Researcher: The target is an ImmA/IrrE family metallo-endopeptidase from unclassified Candidatus Saccharibacteria, possibly a single domain of it.

Target sequence: MAATITLSSIVKQLTRDYPRYRFQTGDVFSWSYHSQTITYIDEESPAAVAQLLHETAHAILGHHHYTRDIDLITIERQAWEAAIHQLAPNYNIILTMDDDVVQDALDTYRKWLHARSTCPTCGAVGIETAKHHYHCLLCTGNWRVNEARSCELRRYRK

Starting nanobody, numbered sequentially along the chain: QVQLVESGGGLVQAGGTLKLSCAASGSISNIQIMAWYRQAPGKQRELVASINKYGSTDYADSVKGRFTISKDNAENTLYLRMNSLKPEDTAVYYCKATAFDGFRLYAYWGQGTQVTVSS

Folding the sequences together gives this model.
């Protein structure tokens, strides 16, 4: 007998299973380490359910800090892996790494990393040598970047 | 940032047809899903229909076969064609878009358009 899987039913079950976290509605999906709060959008869709599990995975994994730009993408992939393999099966949700919702979310980080790691002088790939500092693998130039998570990327050549 | 403006609501007799429009502007390339919701007086807001960026649609059972959601990508406009309208369809209809702003997925709402179906 198949039960209807809804966002509201999943939130109810997660709240029961993880009482140490606060689950609240809002206009964004997020995890806040400081407030131990998972915020979700009240939307009945498979994408919203997947994103809810993703944010809950950040909570379970204790994600808080990262040091390098590539570490952020690793953290996000880890959260998706936990959502897929640890959380989704417990709530009868089918979710895989190849799903569009997962790859679309990871693409935001890939585009961000690509933009910051592209040498402003020659267009070749750079590597991060310190937080927000990049070195070109072809022309040996250096540049700094702003955080650019929710604003325009800026690259400073000194 | 996505901004949504609804139009096309009004008064119609039972059995009639209306077509709602929702014009999207701003960072529209980041939209993952668009939807129509409705809220009747004294009731909770409910999903009517949704369409994702790949064209896949979903409908509430109460409107299946009567309502059609569609999107014109050239005009960045979401539509809801409502046929065989019933007094029970009377509500404020809201356009919603769910879109990335940076790494986070946000919900954006229009201001709503009134649909009134007279018996």
């Amino acid at each position: 007998m198949a039960a209807t899987i809804t966002l509201s039913s999943i939130v109810k079950q997660l709240t029961r299973d993880y009482p140490r976290y606060r689950f609240q509605t809002g206009d964004v999906f997020s995890w806040s380490y400081h407030s131990q709060t998972i915020t979700y959008i009240d939307e009945e869709s498979p994408a919203a359910v997947a994103q809810l599990l993703h944010e809950t995975a950040h909570a379970i994994l204790g994600h808080h800090h990262y040091t390098r730009d590539i570490d952020l993408i690793t953290i996000e992939r880890q959260a998706w892996e936990a959502a897929i393999h640890q959380l989704a099966p417990n709530y009868n949700i089918i979710l895989t790494m190849d799903d569009d919702v997962v790859q679309d979310a990871l693409d935001t980080y890939r585009k961000w990393l690509h933009a910051r790691s592209t040498c402003p002088t020659c267009g070749a790939v750079g590597i991060e040598t310190a937080k927000h500092h990049y070195h070109c693998l072809l022309c040996t130039g250096n540049w700094r970047v702003n955080e650019a998570r929710s604003c325009e990327l800026r690259r400073y050549r000194k | 940032q996505v901004q949504l403006v609804e139009s096309g609501g009004g008064l119609v007799q039972a059995g009639g047809t209306l077509k709602l429009s929702c014009a999207a502007s701003g960072s529209i390339s980041n939209i993952q899903i668009m939807a129509w919701y409705r809220q009747a007086p004294g009731k909770q807001r409910e999903l009517v229909a949704s369409i994702n960026k790949y064209g896949s649609t979903d409908y509430a059972d109460s409107v299946k076969g009567r309502f059609t959601i569609s999107k014109d990508n050239a005009e960045n406009t979401l539509y809801l064609r409502m046929n065989s309208l019933k007094p029970e369809d009377t509500a404020v209809y809201y356009c919603k878009a769910t879109a990335f702003d940076g790494f986070r997925l946000y919900a954006y709402w229009g201001q709503g358009t009134q649909v009134t179906v007279s018996s």

Modeller: All structures and mutation effects here are computed, not measured.

Researcher: The first step is F100N, in the binder's CDR3. Is it favourable or unfavourable for binding?

Modeller: Unfavourable, by prediction. F100 rests against the target's helical D104, A105 and T108. With asparagine there is no reliable binding pose, perhaps because a small polar amide cannot replace the ring's broad nonpolar surface.

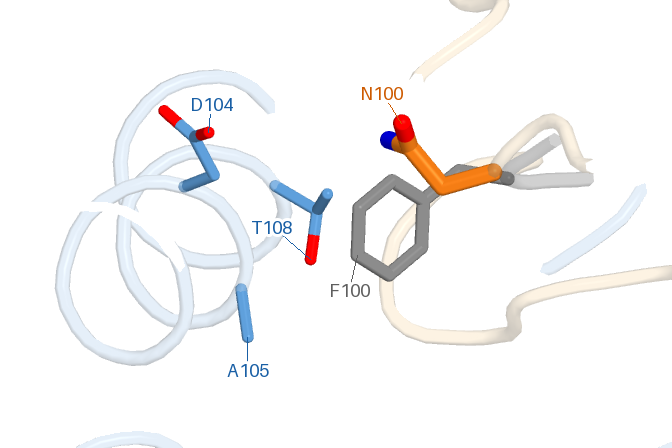
F100N overlaid on the earlier pose near target D104, A105 and T108, with the old side chain gray, the new one orange and target residues blue. In every panel, a dashed line is a polar contact in that particular model; the description keeps to bonds found in a majority of the models.

Researcher: How does T98N, also in CDR3, compare with our reference, still the starting design?

Modeller: It probably underperforms the reference. T98 hydrogen-bonds to E43 in a target loop. Asparagine can donate hydrogen bonds too, but the variant's placement is uncertain, so threonine's shape may matter.

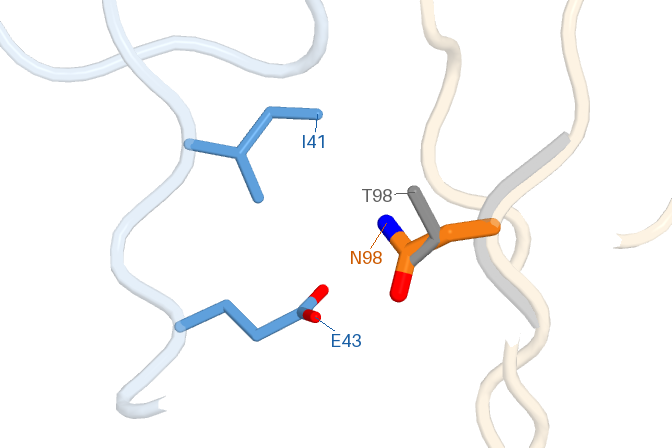
T98N overlaid on the earlier pose, with target I41 and E43.

Researcher: In what direction, if any, would F103I in CDR3 move binding?

Modeller: Downward, in the prediction. F103 nestles among the target's L72, T108, Y109, W112 and R149. Isoleucine stays hydrophobic but yields no dependable complex, suggesting that this site favours a flat aromatic ring.

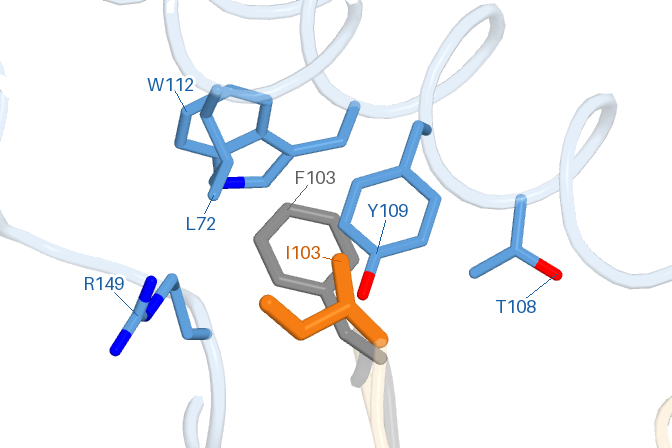
F103I with target L72, T108, Y109, W112 and R149.

Researcher: My colleague thinks K53Y, in CDR2, binds more poorly than the reference. Is that true?

Modeller: Yes, the prediction agrees. K53 forms a salt bridge with target D104. Tyrosine has no positive charge to offer that carboxylate, which may be why the binder finds no clear position.

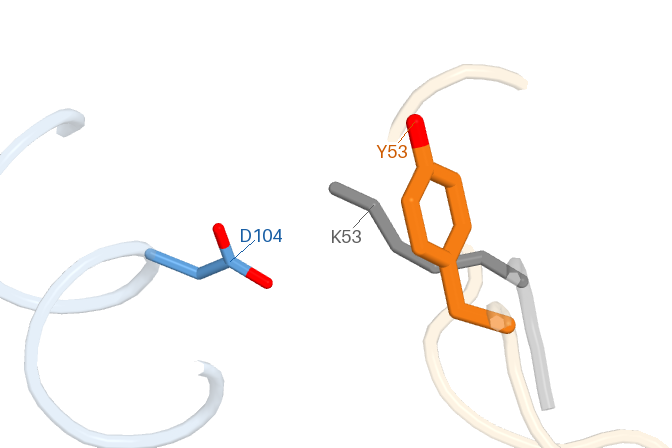
K53Y with target D104.

Researcher: Rank T98L against the reference: which binds more strongly?

Modeller: The reference is predicted to. Leucine's side chain cannot hydrogen-bond to target E43, and the pose is unresolved. Alongside T98N, this suggests a need for threonine's compact size, its hydroxyl, or both.

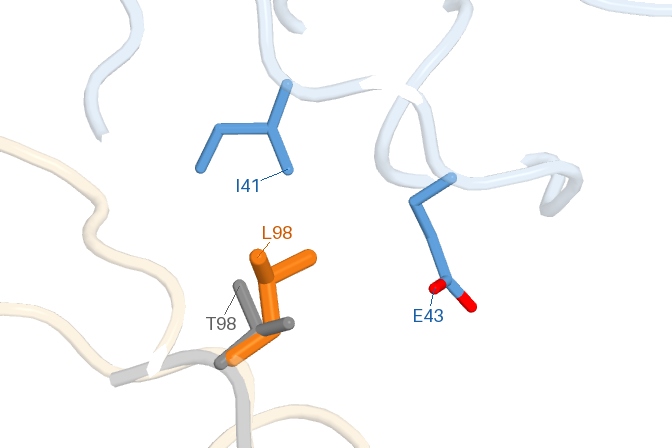
T98L with target I41 and E43.

Researcher: Suppose I introduce F100P. What happens to binding?

Modeller: Predicted binding decreases, with no trustworthy pose. Proline removes the aromatic ring lying against the target helix and restricts the CDR3 backbone; either could be responsible.

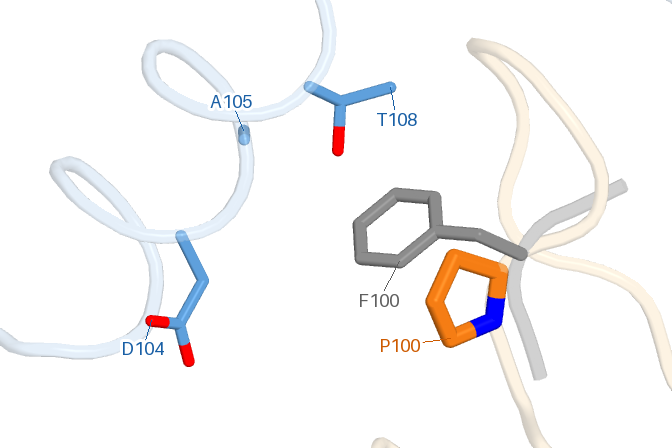
F100P with target D104, A105 and T108.

Researcher: Is D101E, in the binder's CDR3, favourable or unfavourable?

Modeller: Strongly favourable in the prediction, so it becomes the reference. The side chain keeps its charge and grows by one methylene, but neither version touches the target consistently. Elsewhere, binder A107 gains packing against target D27. These contacts do not explain so large a gain.

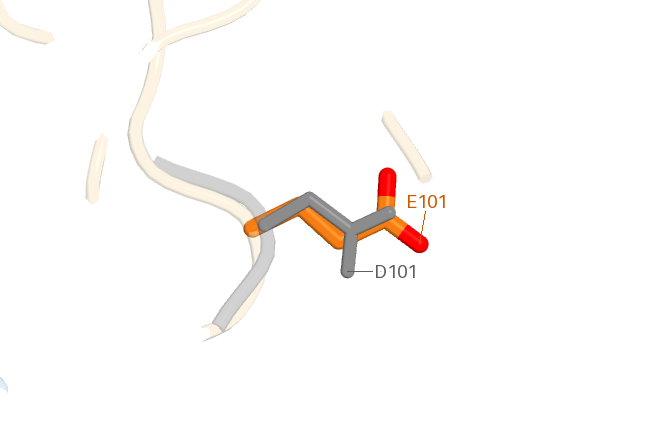
D101E, with no target residue close enough to draw.

Researcher: How does K96L, in CDR3, fare against this new reference?

Modeller: It probably underperforms by a wide margin. K96 makes a salt bridge with target E43, and leucine leaves no convincing pose. I infer that this acidic spot favours a positively charged partner.

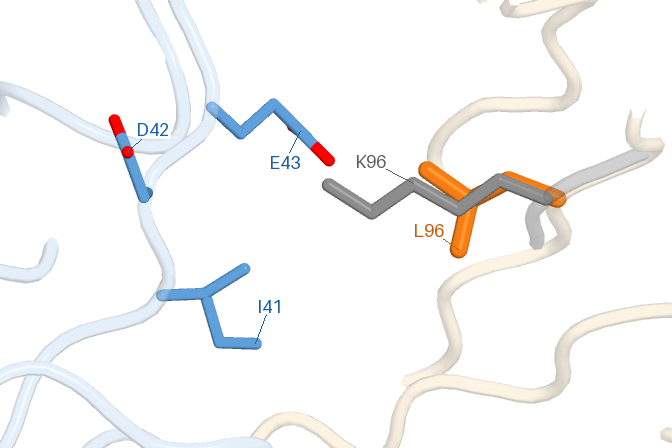
K96L overlaid on the earlier pose, with target I41, D42 and E43.

Researcher: Which way would Y54N, in CDR2, move binding?

Modeller: Upward, by prediction, and it joins D101E in the reference. Y54 leans on target D100 and hydrogen-bonds to target D104, whereas N54 makes no lasting contact. However, binder Q32 now hydrogen-bonds to D104, and binder T98 packs against target E43. Removing the bulky ring may let these residues settle closer.

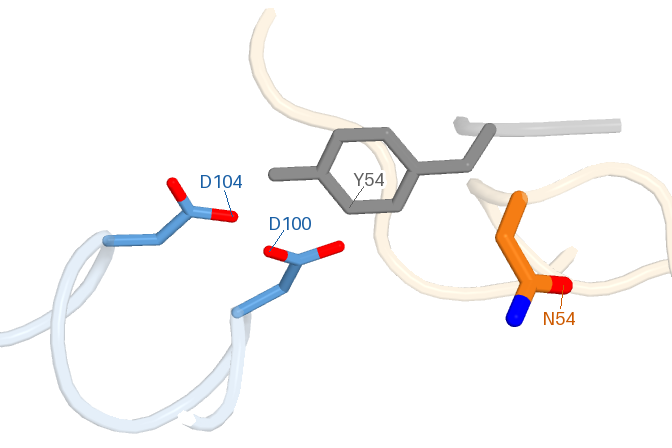
Y54N with target D100 and D104.

Researcher: Is my colleague right that I28T, in CDR1, weakens binding?

Modeller: No, predicted binding is comparable, and the reference keeps I28. Neither side chain holds a contact with the target. Binder F100 picks up target V101, and binder F103 picks up target I73 and E76, but both lose target T108. Those shifts may offset one another.

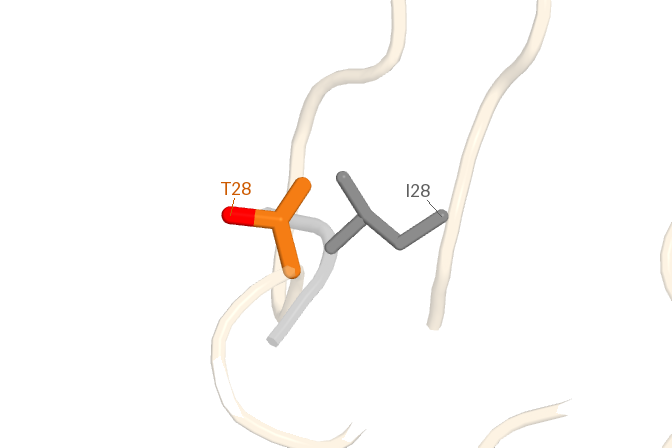
I28T, with no target residue close enough to draw.

Researcher: Which binds more strongly, F103W or the reference?

Modeller: The reference appears far stronger. Tryptophan preserves aromaticity but gives no credible pose. Its double ring may be too large for the site around target L72, Y109 and W112. Together with F103I, this points to a close fit for phenylalanine.

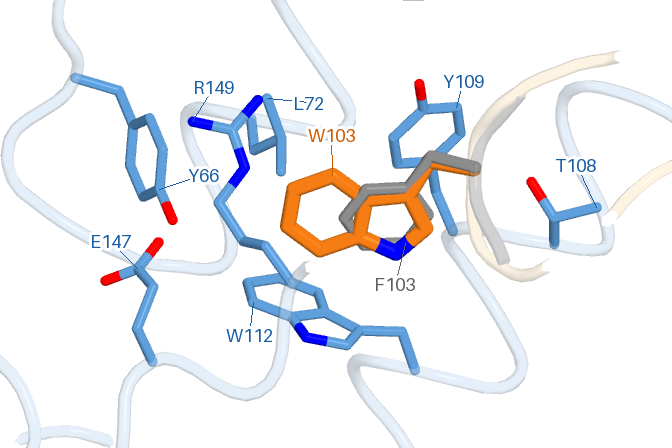
F103W with target Y66, L72, T108, Y109, W112, E147 and R149.

Researcher: If I introduce F100I, what happens?

Modeller: Predicted binding decreases sharply, and the docking is uncertain. Hydrophobicity alone seems insufficient: branched isoleucine may not cover target D104, A105 and T108 as the flat ring does.

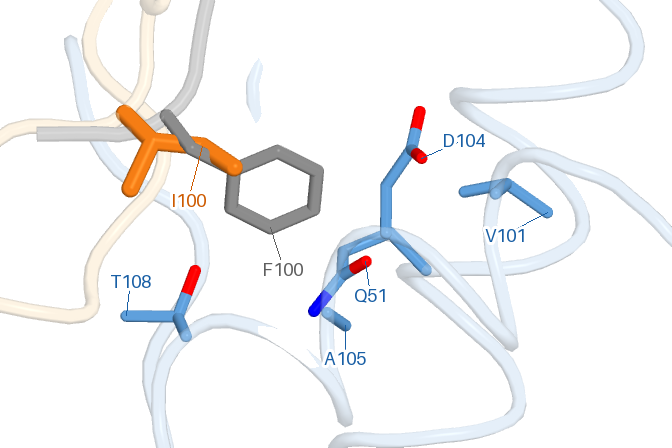
F100I with target Q51, V101, D104, A105 and T108.

Researcher: Is R104F, in the binder's CDR3, favourable or unfavourable?

Modeller: Very unfavourable, according to the prediction. R104 lies against target V28, and phenylalanine leaves no well-defined complex. That lone packing contact does not explain the loss, though arginine's charge or flexibility could matter.

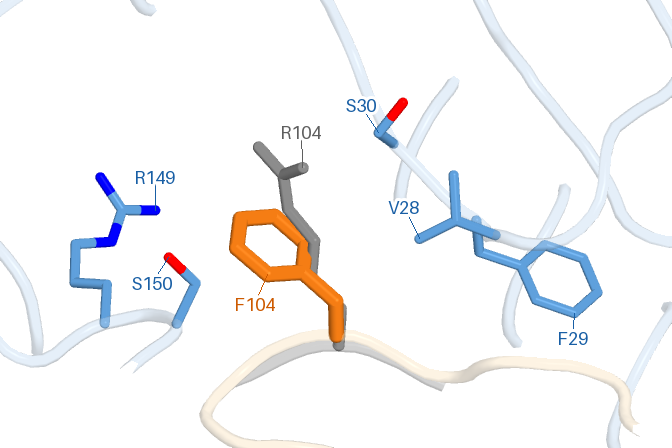
R104F with target V28, F29, S30, R149 and S150.

Researcher: How does F100P compare now that the reference carries Y54N/D101E?

Modeller: It probably underperforms greatly, again without a reliable pose. Those mutations apparently cannot compensate for replacing the ring that covers the target helix.

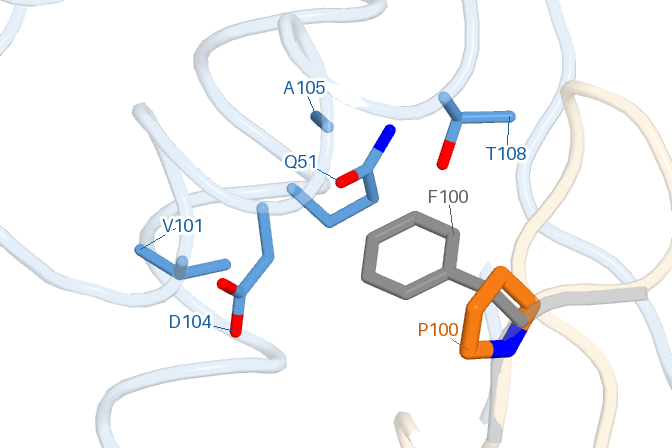
F100P with target Q51, V101, D104, A105 and T108.

Researcher: And in what direction would F100N move binding on this background?

Modeller: Steeply downward in the prediction, with the placement again in doubt. Polar, cyclic and branched replacements all fall short, consistent with the helix favouring an aromatic face.

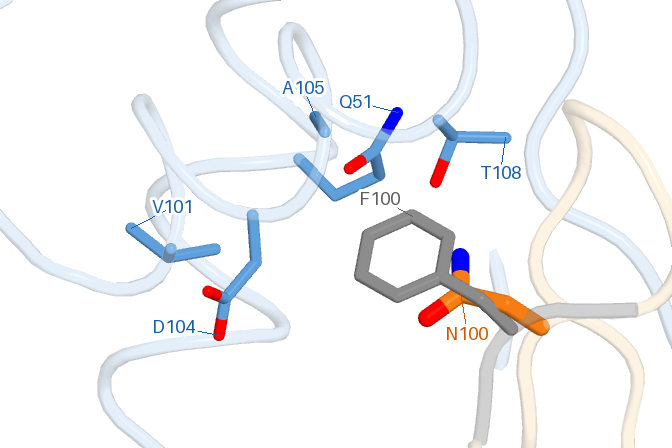
F100N with target Q51, V101, D104, A105 and T108.

Researcher: My colleague expects I33T, in CDR1, to bind more poorly than the reference. Do you agree?

Modeller: No, it is predicted to bind more strongly, and it becomes the reference. I33 only grazes target E43 and S45, while T33 packs against E43 and hydrogen-bonds to it. Adding a hydroxyl beside that carboxylate plausibly explains the gain. Binder Q32 also gains contact with target A47, binder F103 gains target I73, and binder F100 trades target T108 for V101.

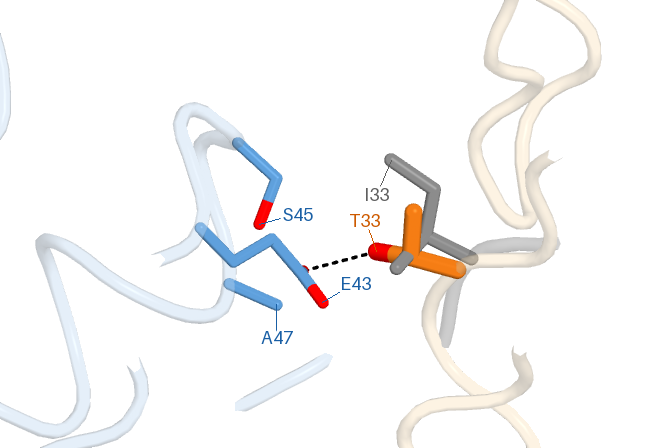
I33T with target E43, S45 and A47.

Researcher: Which design is best overall?

Modeller: I33T/Y54N/D101E, which has a confidently modelled interface and is predicted to bind far better than the starting design.

Its sequence: QVQLVESGGGLVQAGGTLKLSCAASGSISNIQTMAWYRQAPGKQRELVASINKNGSTDYADSVKGRFTISKDNAENTLYLRMNSLKPEDTAVYYCKATAFEGFRLYAYWGQGTQVTVSS

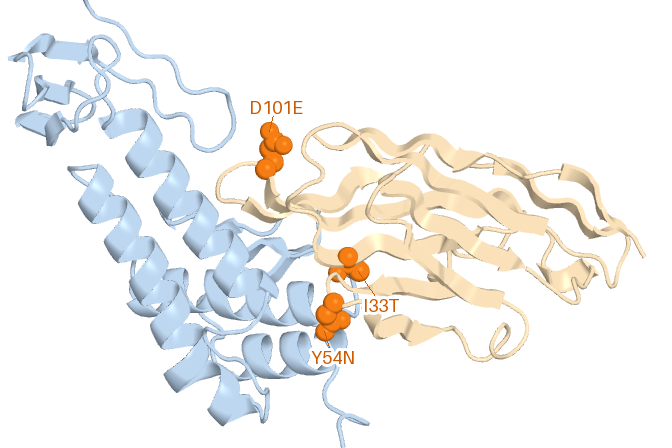
The final complex, with the target pale blue, the binder pale orange and side chains that differ from the start as orange spheres.

Researcher: What does this target want from a binder?

Modeller: The predictions favour positive charges and hydrogen-bond donors at two acidic spots. Target E43 pairs with the binder's K96, T98 and T33, and target D104 with the binder's K53 and Q32.

They also favour two phenylalanines in CDR3: F100 against target Q51, V101, D104 and A105, and F103 in the site including target L72, I73, Y109, W112 and R149. Further along, binder L105 and A107 make backbone hydrogen bonds with target F29 and D27, though neither binder position is varied here.

On the binder, the predictions prefer asparagine to tyrosine at 54 and glutamate to aspartate at 101, despite neither holding a direct contact, while 28 accepts isoleucine or threonine. They argue against swapping either lysine for an uncharged residue, enlarging T98, making R104 aromatic, or changing the size or shape of either phenylalanine.